# Mutating a nanobody against a YCII domain protein

The nanobody studied here covers a surface of helix, strand and loop on a YCII domain-containing protein from a Rubrivivax bacterium. The patch combines aromatic and aliphatic side chains with glycines and acidic residues. All structures and outcomes come from computational prediction, and real binding may differ.

Target sequence: MKEFILFMYNDALNAEAANDGEKWDNYFSNLHATGRFDGGSFIGLGLKFQKGQADQMSETDMDGIIRVRAESMAEAKVFLIGNPTYEAGGTVEIRELPRDE

Starting nanobody: QVQLQESGGGLVQAGGSLRLSCAASGNTSSIVIVGWYRQAPGKEREFVAGIQGDLPVYADSVKGRFTISRDNAKNTVYLQMNSLKPEDTAVYYCAARVRERFGRYWGQGTQVTVSS

Backbone model:
Amino acid sequence: MKEFILFMYNDALNAEAANDGEKWDNYFSNLHATGRFDGGSFIGLGLKFQKGQADQMSETDMDGIIRVRAESMAEAKVFLIGNPTYEAGGTVEIRELPRDE
Amino acid sequence: QVQLQESGGGLVQAGGSLRLSCAASGNTSSIVIVGWYRQAPGKEREFVAGIQGDLPVYADSVKGRFTISRDNAKNTVYLQMNSLKPEDTAVYYCAARVRERFGRYWGQGTQVTVSS
């Protein structure tokens, strides 16, 4: 079983739906029930650092992350169902987190 | 649960200054981040400045000219905009992130117009 990370962006067309706490509570409740949820966090403000360069603001529109286990990318896509960002027309990016162990 | 109201926009000459205010109401104790965003005609909304606790963060295009600050007693965040340029012309939106929630609560926006 592989690990995937979902990145939620703040570009939803329906901001009220994307921010709906009850929808998020239901989504996480369903994630927990699958036994495949590995944790998540919202993402705050940040700075970027590069040797020899002035500090820069992180300009990402990324709101948070969710980690899940699935057999494939196709199976990982199932976690878009009921995801409030996705259902509200926002962007959810899925990437595999390669595992050595 | 959180409502935001912007004020302080208007028309100003290049080189001038404006101070925007973002007043929060409702469940304000849950707010962890307040940010300012702007959208010029025909462009995507872009981040301008934000504050989390006492950490201010600025977009490169406004760094050194804009200052974000917070008055917790008034539940208000300010954006002091100095040395304004025509390219700063946009609708400015205040946004808040609340504890343990994804997404943002948005204000209605306030127009800033900088004339040459």
């Amino acid at each position: 079983m592989k690990e995937f990370i979902l990145f939620m962006y703040n570009d939803a067309l329906n901001a009220e739906a994307a921010n709906d706490g009850e929808k998020w509570d239901n989504y996480f409740s369903n994630l927990h029930a699958t036994g495949r949820f590995d944790g998540g966090s919202f993402i705050g403000l940040g700075l970027k650092f590069q040797k020899g360069q002035a500090d820069q603001m992180s300009e990402t529109d990324m709101d948070g992350i969710i980690r899940v286990r699935a057999e494939s990318m196709a199976e990982a896509k199932v976690f878009l169902i009921g995801n409030p960002t996705y259902e509200a027309g926002g962007t959810v990016e899925i990437r595999e987190l390669p595992r050595d162990e | 649960q959180v409502q935001l109201q912007e004020s302080g926009g208007g028309l100003v000459q290049a080189g001038g200054s404006l101070r925007l205010s973002c007043a929060a109401s409702g469940n304000t104790s849950s707010i962890v981040i307040v940010g300012w965003y702007r959208q010029a005609p025909g462009k995507e909304r872009e981040f301008v400045a934000g504050i989390q606790g006492d950490l201010p963060v600025y977009a490169d295009s406004v760094k050194g000219r804009f200052t974000i600050s917070r008055d917790n007693a008034k539940n208000t965040v300010y954006l002091q905009m100095n040395s304004l340029k025509p390219e700063d012309t946009a609708v400015y939106y205040c946004a808040a992130r609340v504890r343990e929630r994804f997404g943002r609560y948005w204000g209605q926006g306030t127009q800033v117009t900088v004339s040459s």

Numbering runs sequentially along each chain, without an antibody scheme. Each mutant is made from and compared with the template, the best design so far. Mutations are always in the binder.

## L55F + F102Y

L55 in CDR2 grazes target L45, while F102 in CDR3 rests against target W24, F28, S41, F42 and G64. What do a new ring and a new hydroxyl do?

Predicted binding is essentially unchanged, and the template stays. F55 packs against target L45 and L47. Y102 hydrogen-bonds to the backbone of target S41 and I65 but loses target F42, and binder F47 loses target L45. Gains and losses may cancel.

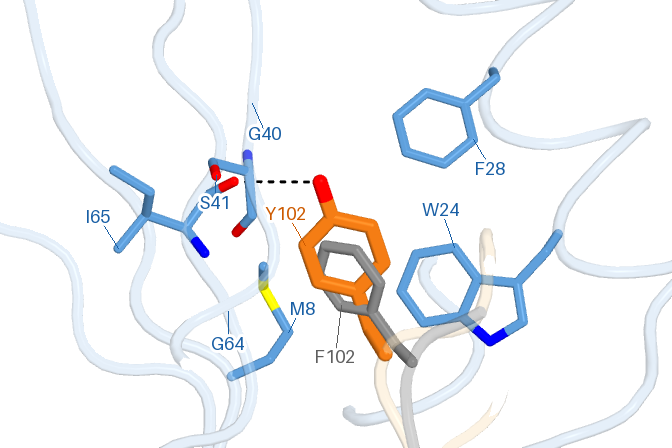
F102Y near target W24, F28, S41 and I65, with the old side chain gray, the new one orange and target residues blue. These views use one predicted model apiece and draw its polar contacts as dashes; the text follows the consensus of the predictions, so the two can differ.

## I33L + Y58K + R101K

I33 in CDR1 contacts target F42, G44 and L45, Y58 in CDR2 brushes target M57, and R101 in CDR3 lies against target G21. How does changing all three play out?

Predicted binding is reduced, and the mutant is dropped. The model finds no reliable placement for it. Leucine's different branching might fit poorly at 33, but the three effects cannot be separated.

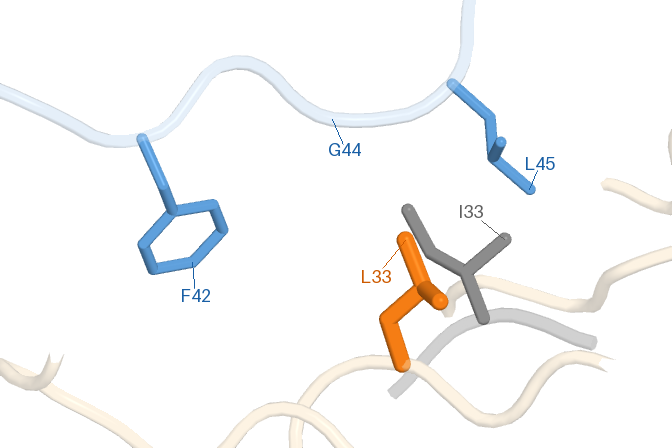
I33L beside target F42, G44 and L45.

## G103N

G103 in CDR3 makes only marginal contact with target N19. What happens when it gains a side chain?

Predicted binding is greatly improved, and this mutant becomes the template. N103 packs against N19 and G21 in a target helix. The small polar side chain probably fills unused space, and replacing glycine may also steady the loop.

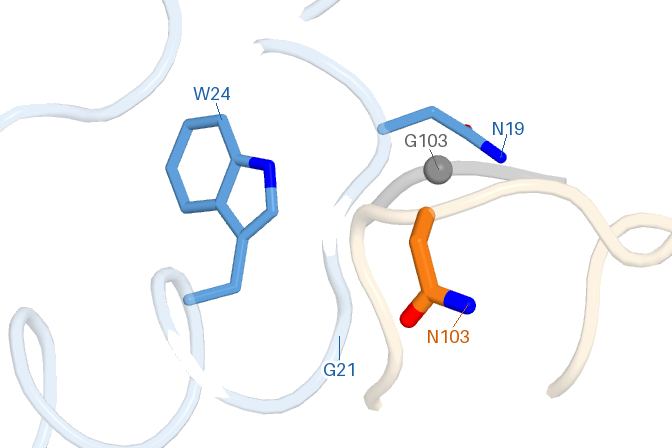
G103N near target N19, G21 and W24, with the old binder laid onto the new pose.

## F102M

In this template, F102 touches target M8, W24, F28, G40, S41, F42 and G64. Can methionine stand in for the ring?

Predicted binding is about the same, so F102 stays for now. M102 touches fewer residues but keeps target W24, F28, S41 and F42. A flexible hydrophobic chain seems sufficient for this aromatic pocket.

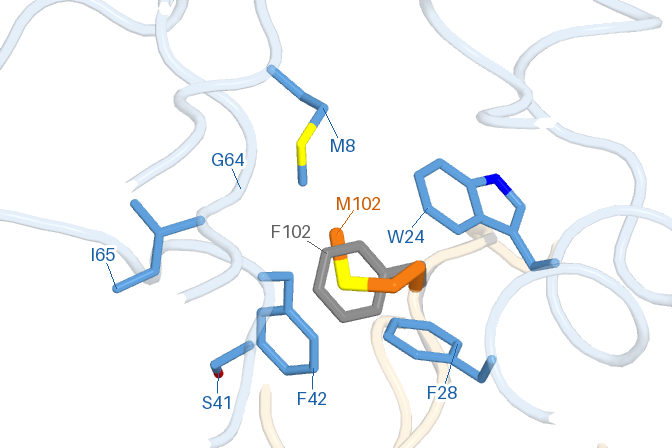
F102M among target residues including W24, F28, S41 and F42.

## R97N + F102M + R104T

In CDR3, R97 and R104 both form salt bridges with target D63. R97 also leans on target F42, R104's backbone hydrogen-bonds to target N19, and F102 fills the pocket. What follows from replacing all three?

The mutant is discarded, with predicted binding sharply reduced and no dependable pose. Since F102M alone was tolerated, the likely cause is losing one or both arginines, whose short, neutral replacements cannot form salt bridges.

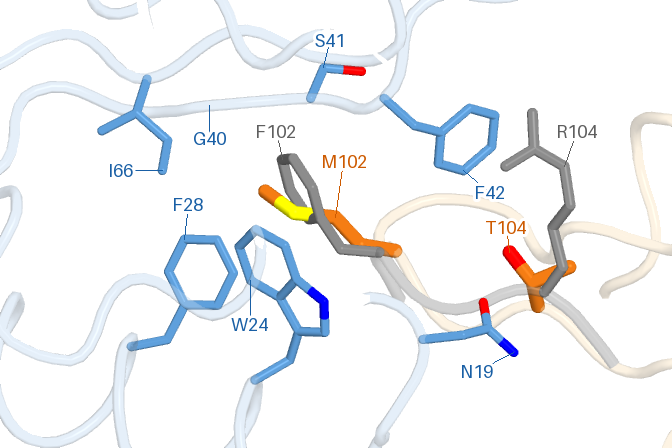
F102M and R104T near target N19, W24, F28 and F42, with the mutant laid onto the earlier design's pose.

## R101G

R101 now forms a salt bridge with target D25. How does the design fare without this side chain?

Predicted binding is strongly reduced, so R101 is kept. G101 merely grazes target F42, and a hydrogen bond gained between binder R97 and the backbone of target I43 does not compensate. The missing charge pair is the probable cause, perhaps along with a looser loop.

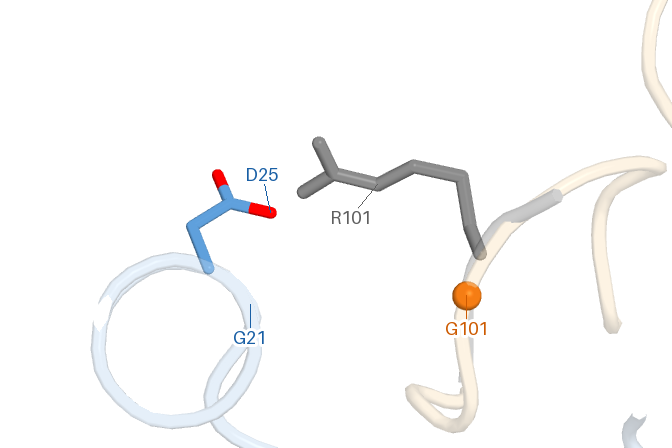
R101G with target G21 and D25.

## Y58D

Y58 has only a glancing contact with target M57. What does a short acid do in its place?

It leaves predicted binding effectively unchanged, and the template stands. D58 touches target M57 just as lightly, suggesting that this side chain contributes little to the interface.

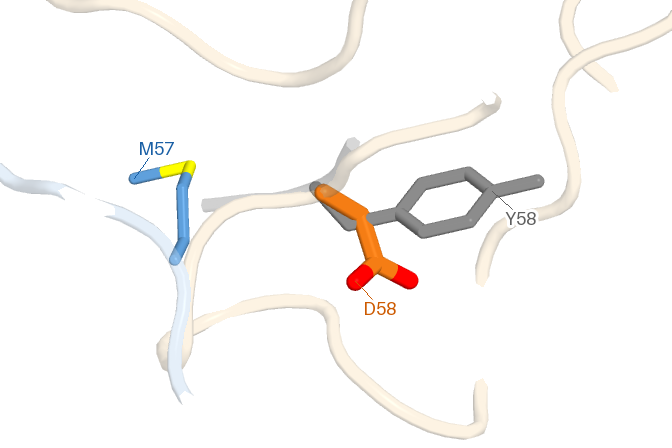
Y58D next to target M57.

## A59V + F102M

A59 in CDR2 hardly reaches target M57, and F102 occupies the pocket around target W24, F28 and F42. How do valine and methionine perform together?

Predicted binding is improved, and both mutations enter the template. V59 packs against target M57, while M102 repeats its earlier contacts. Because F102M alone was neutral in the same template, the gain probably comes from valine's added hydrophobic reach.

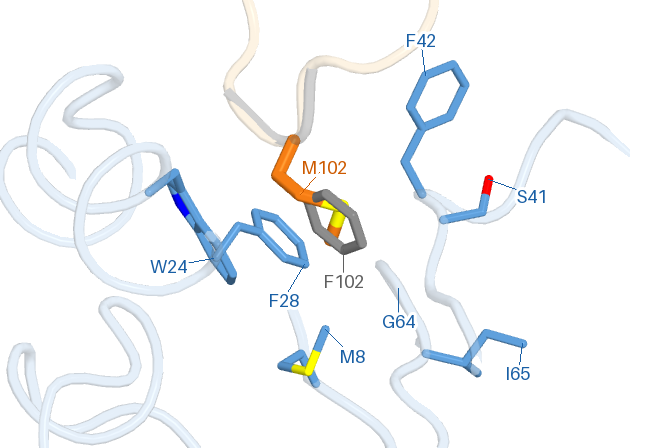
F102M with target M8, W24, F28, S41 and F42.

## M102Y

M102 sits against target W24, F28, S41 and F42. What if tyrosine takes its place?

Predicted binding is heavily reduced, and methionine remains. Y102 keeps those neighbors, adds target M8 and hydrogen-bonds to the backbone of target S41 and I65, so the contacts do not explain the loss. Tyrosine was tolerated alongside L55F in the starting design, so its effect may depend on the surrounding residues.

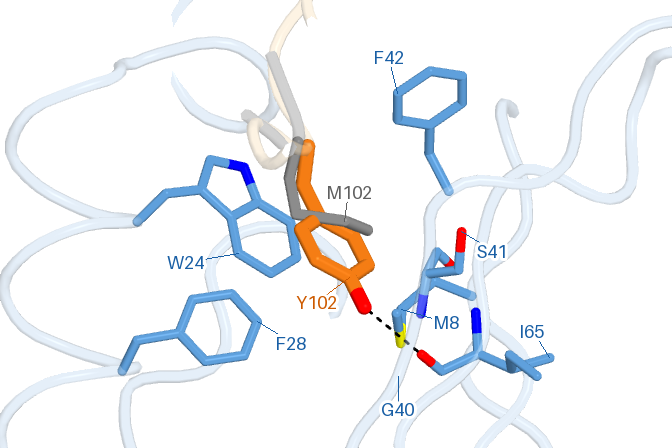
M102Y among target residues including M8, W24, F28, S41 and I65.

## M102D

Methionine's neighbors here include the rings of target W24, F28 and F42. How does aspartate do among them?

A large reduction in predicted binding rules this mutant out, and its position on the target is uncertain. Aspartate probably gives up hydrophobic packing while placing a charge where water cannot easily stabilize it.

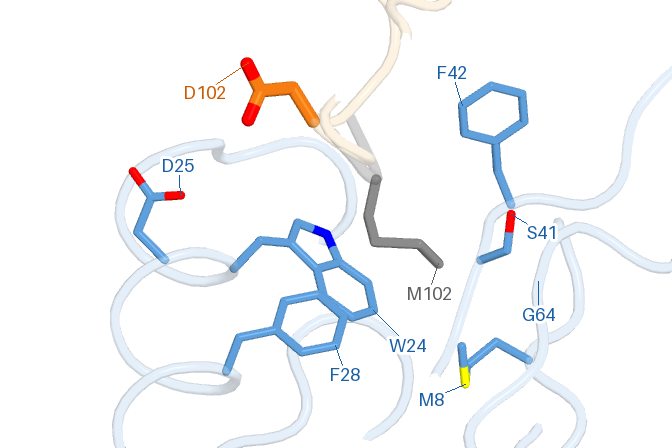
M102D near target W24, D25, F28 and F42, with the mutant laid onto the earlier design's pose.

## R97G

R97 lies against target F42 and holds target D63 through both a salt bridge and a hydrogen bond to its backbone. What is the effect of glycine here?

Predicted binding is drastically reduced, with no trustworthy pose, and R97 stays. This single mutation supports an anchoring role for the arginine, whose long stem suits the ring and whose charged tip suits the acid.

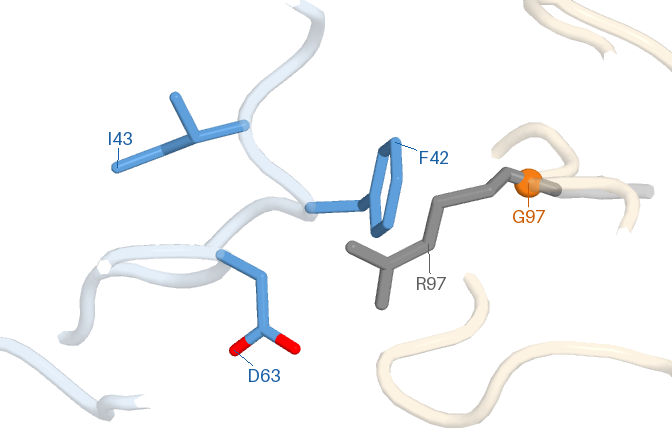
R97G beside target F42, I43 and D63.

## R101N + M102E + R104K

R101 pairs with target D25, M102 fills the aromatic pocket, and R104 engages target N19 and D63. Where does this CDR3 combination lead?

Predicted binding is again greatly reduced, and the template is kept. No convincing complex emerges. Losing the charge at 101 and putting an acid at 102 both echo earlier losses, so R104K cannot be judged separately.

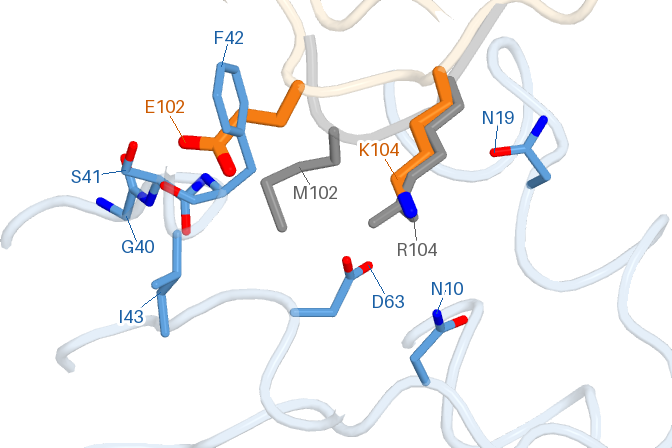
M102E and R104K near target N19, F42 and D63, with the mutant laid onto the earlier design's pose.

## V57M

Binder V57 in CDR2 contacts target L45 and M57. Does a longer hydrophobic chain make a difference?

Predicted binding is virtually unchanged, so valine is retained. The methionine keeps both contacts and extends to target G46 and L47. These loop residues may be too exposed for the extra coverage to count for much.

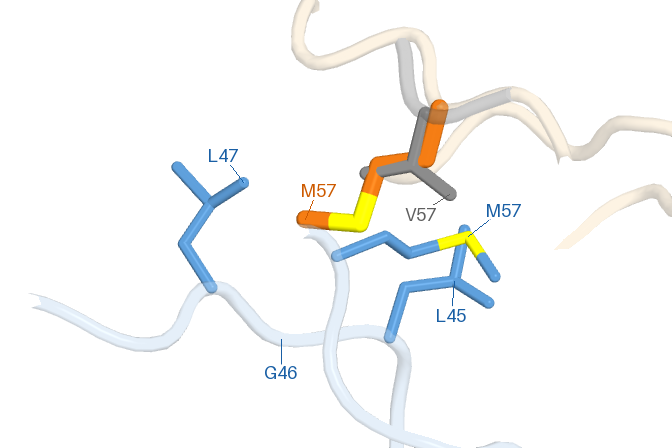
Binder V57M against target L45, G46, L47 and M57.

## G50K + L55R + R97K

In CDR2, G50 skims target L45 and L55 rests on target L47, while R97 in CDR3 holds target F42 and D63. What do three basic replacements bring?

They leave predicted binding much reduced and are not kept. K50 packs on target L45 and pairs with target D61, but R55 only grazes target L45. K97 keeps target F42 and the salt bridge but loses the backbone hydrogen bond.

Binder I33 and F47 both lose target L45, while binder Y37 and E44 find new partners. The nanobody may have shifted to accommodate charges on a hydrophobic patch, though no single mutation can be blamed.

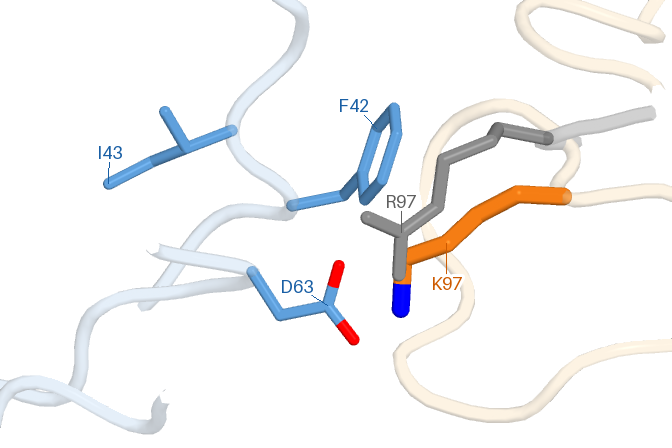
R97K with target F42, I43 and D63.

## I33V + P56L + R101K

I33 touches target F42, G44 and L45, P56 in CDR2 has no consistent target contact, and R101 pairs with target D25. How does this trio compare with the template?

With predicted binding improved, all three are carried forward. V33 keeps target F42 and L45, K101 keeps the salt bridge, and L56 still lacks a regular partner. Binder L55 gains contact with target L45. A smaller residue at 33 or the removal of proline might let CDR2 settle better, but neither is tested alone.

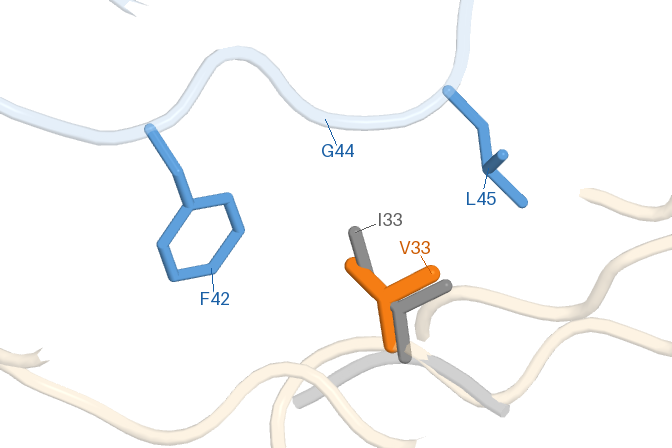
I33V beside target F42, G44 and L45.

## Q52N + Y58N + V98G

Q52 in CDR2 packs against target L45 and hydrogen-bonds to its backbone. Y58 brushes target M57, and V98 in CDR3 brushes target F42. What happens when all three shrink?

Predicted binding is severely reduced, no pose is reliable, and the template holds. Position 58 tolerated aspartate, so suspicion falls on the other two. Asparagine at 52 may be too short for the hydrogen bond, or glycine may loosen CDR3.

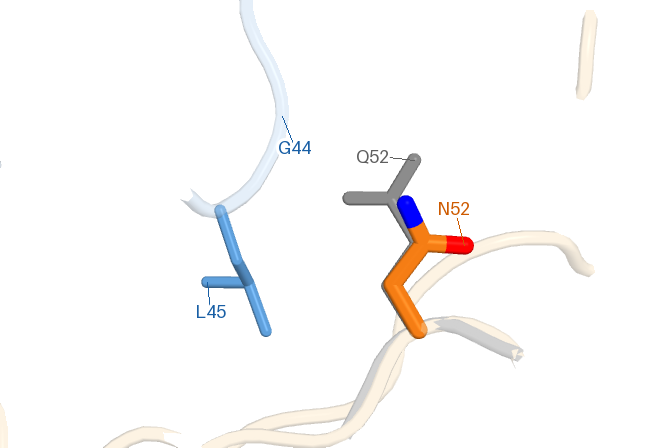
Q52N near target G44 and L45, with the mutant laid onto the earlier design's pose.

## K101R

K101 forms a salt bridge with target D25. What does returning to arginine do?

Predicted binding is much the same, and lysine stays. R101 forms the same bridge, so either positive side chain seems to serve. The earlier gain therefore more likely came from I33V, P56L or both.

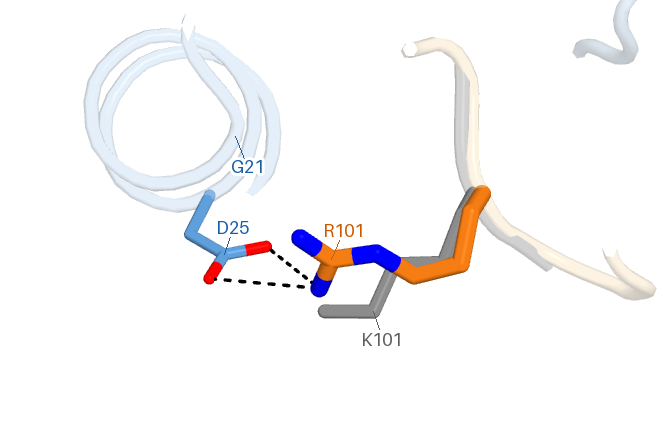
K101R with target G21 and D25.

## The best design and what the target favors

The best design carries I33V + P56L + A59V + R101K + F102M + G103N. Its predicted binding is greatly improved over the start, and its interface is modelled with confidence.

Final sequence: QVQLQESGGGLVQAGGSLRLSCAASGNTSSIVVVGWYRQAPGKEREFVAGIQGDLLVYVDSVKGRFTISRDNAKNTVYLQMNSLKPEDTAVYYCAARVREKMNRYWGQGTQVTVSS

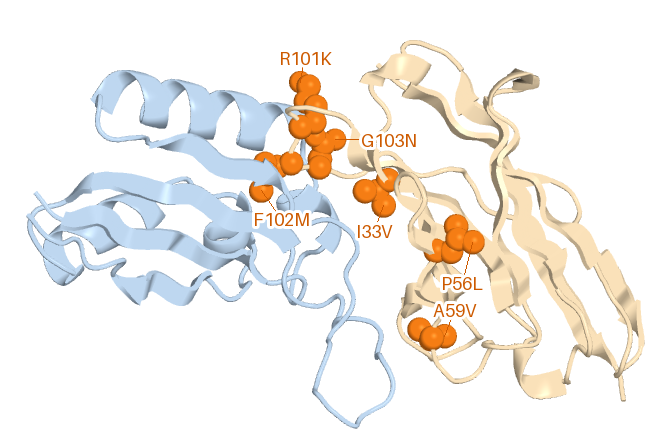
The whole final complex, with the target pale blue, the binder pale orange and side chains that differ from the start as orange spheres.

In CDR3, the predictions favor arginine at 97 against target F42 and D63, lysine or arginine at 101 for target D25, and methionine or phenylalanine at 102 among target W24, F28 and F42. Asparagine at 103, against target N19 and G21, gives the clearest single gain. Binder R104 also pairs with target D63, though it is never mutated alone.

Across target F42, L45, L47 and M57, the predictions favor hydrophobic cover from binder V32, V33, F47, L55, V57 and V59, with binder Q52 hydrogen-bonding to the backbone of target L45. Binder position 58 appears permissive.

They disfavor removing the positive side chains at binder 97 or 101, placing an acid at 102 and, less certainly, adding charges against the target's leucines. Tyrosine at 102 is risky despite its hydrogen bonds, a reminder that more contacts need not mean better predicted binding.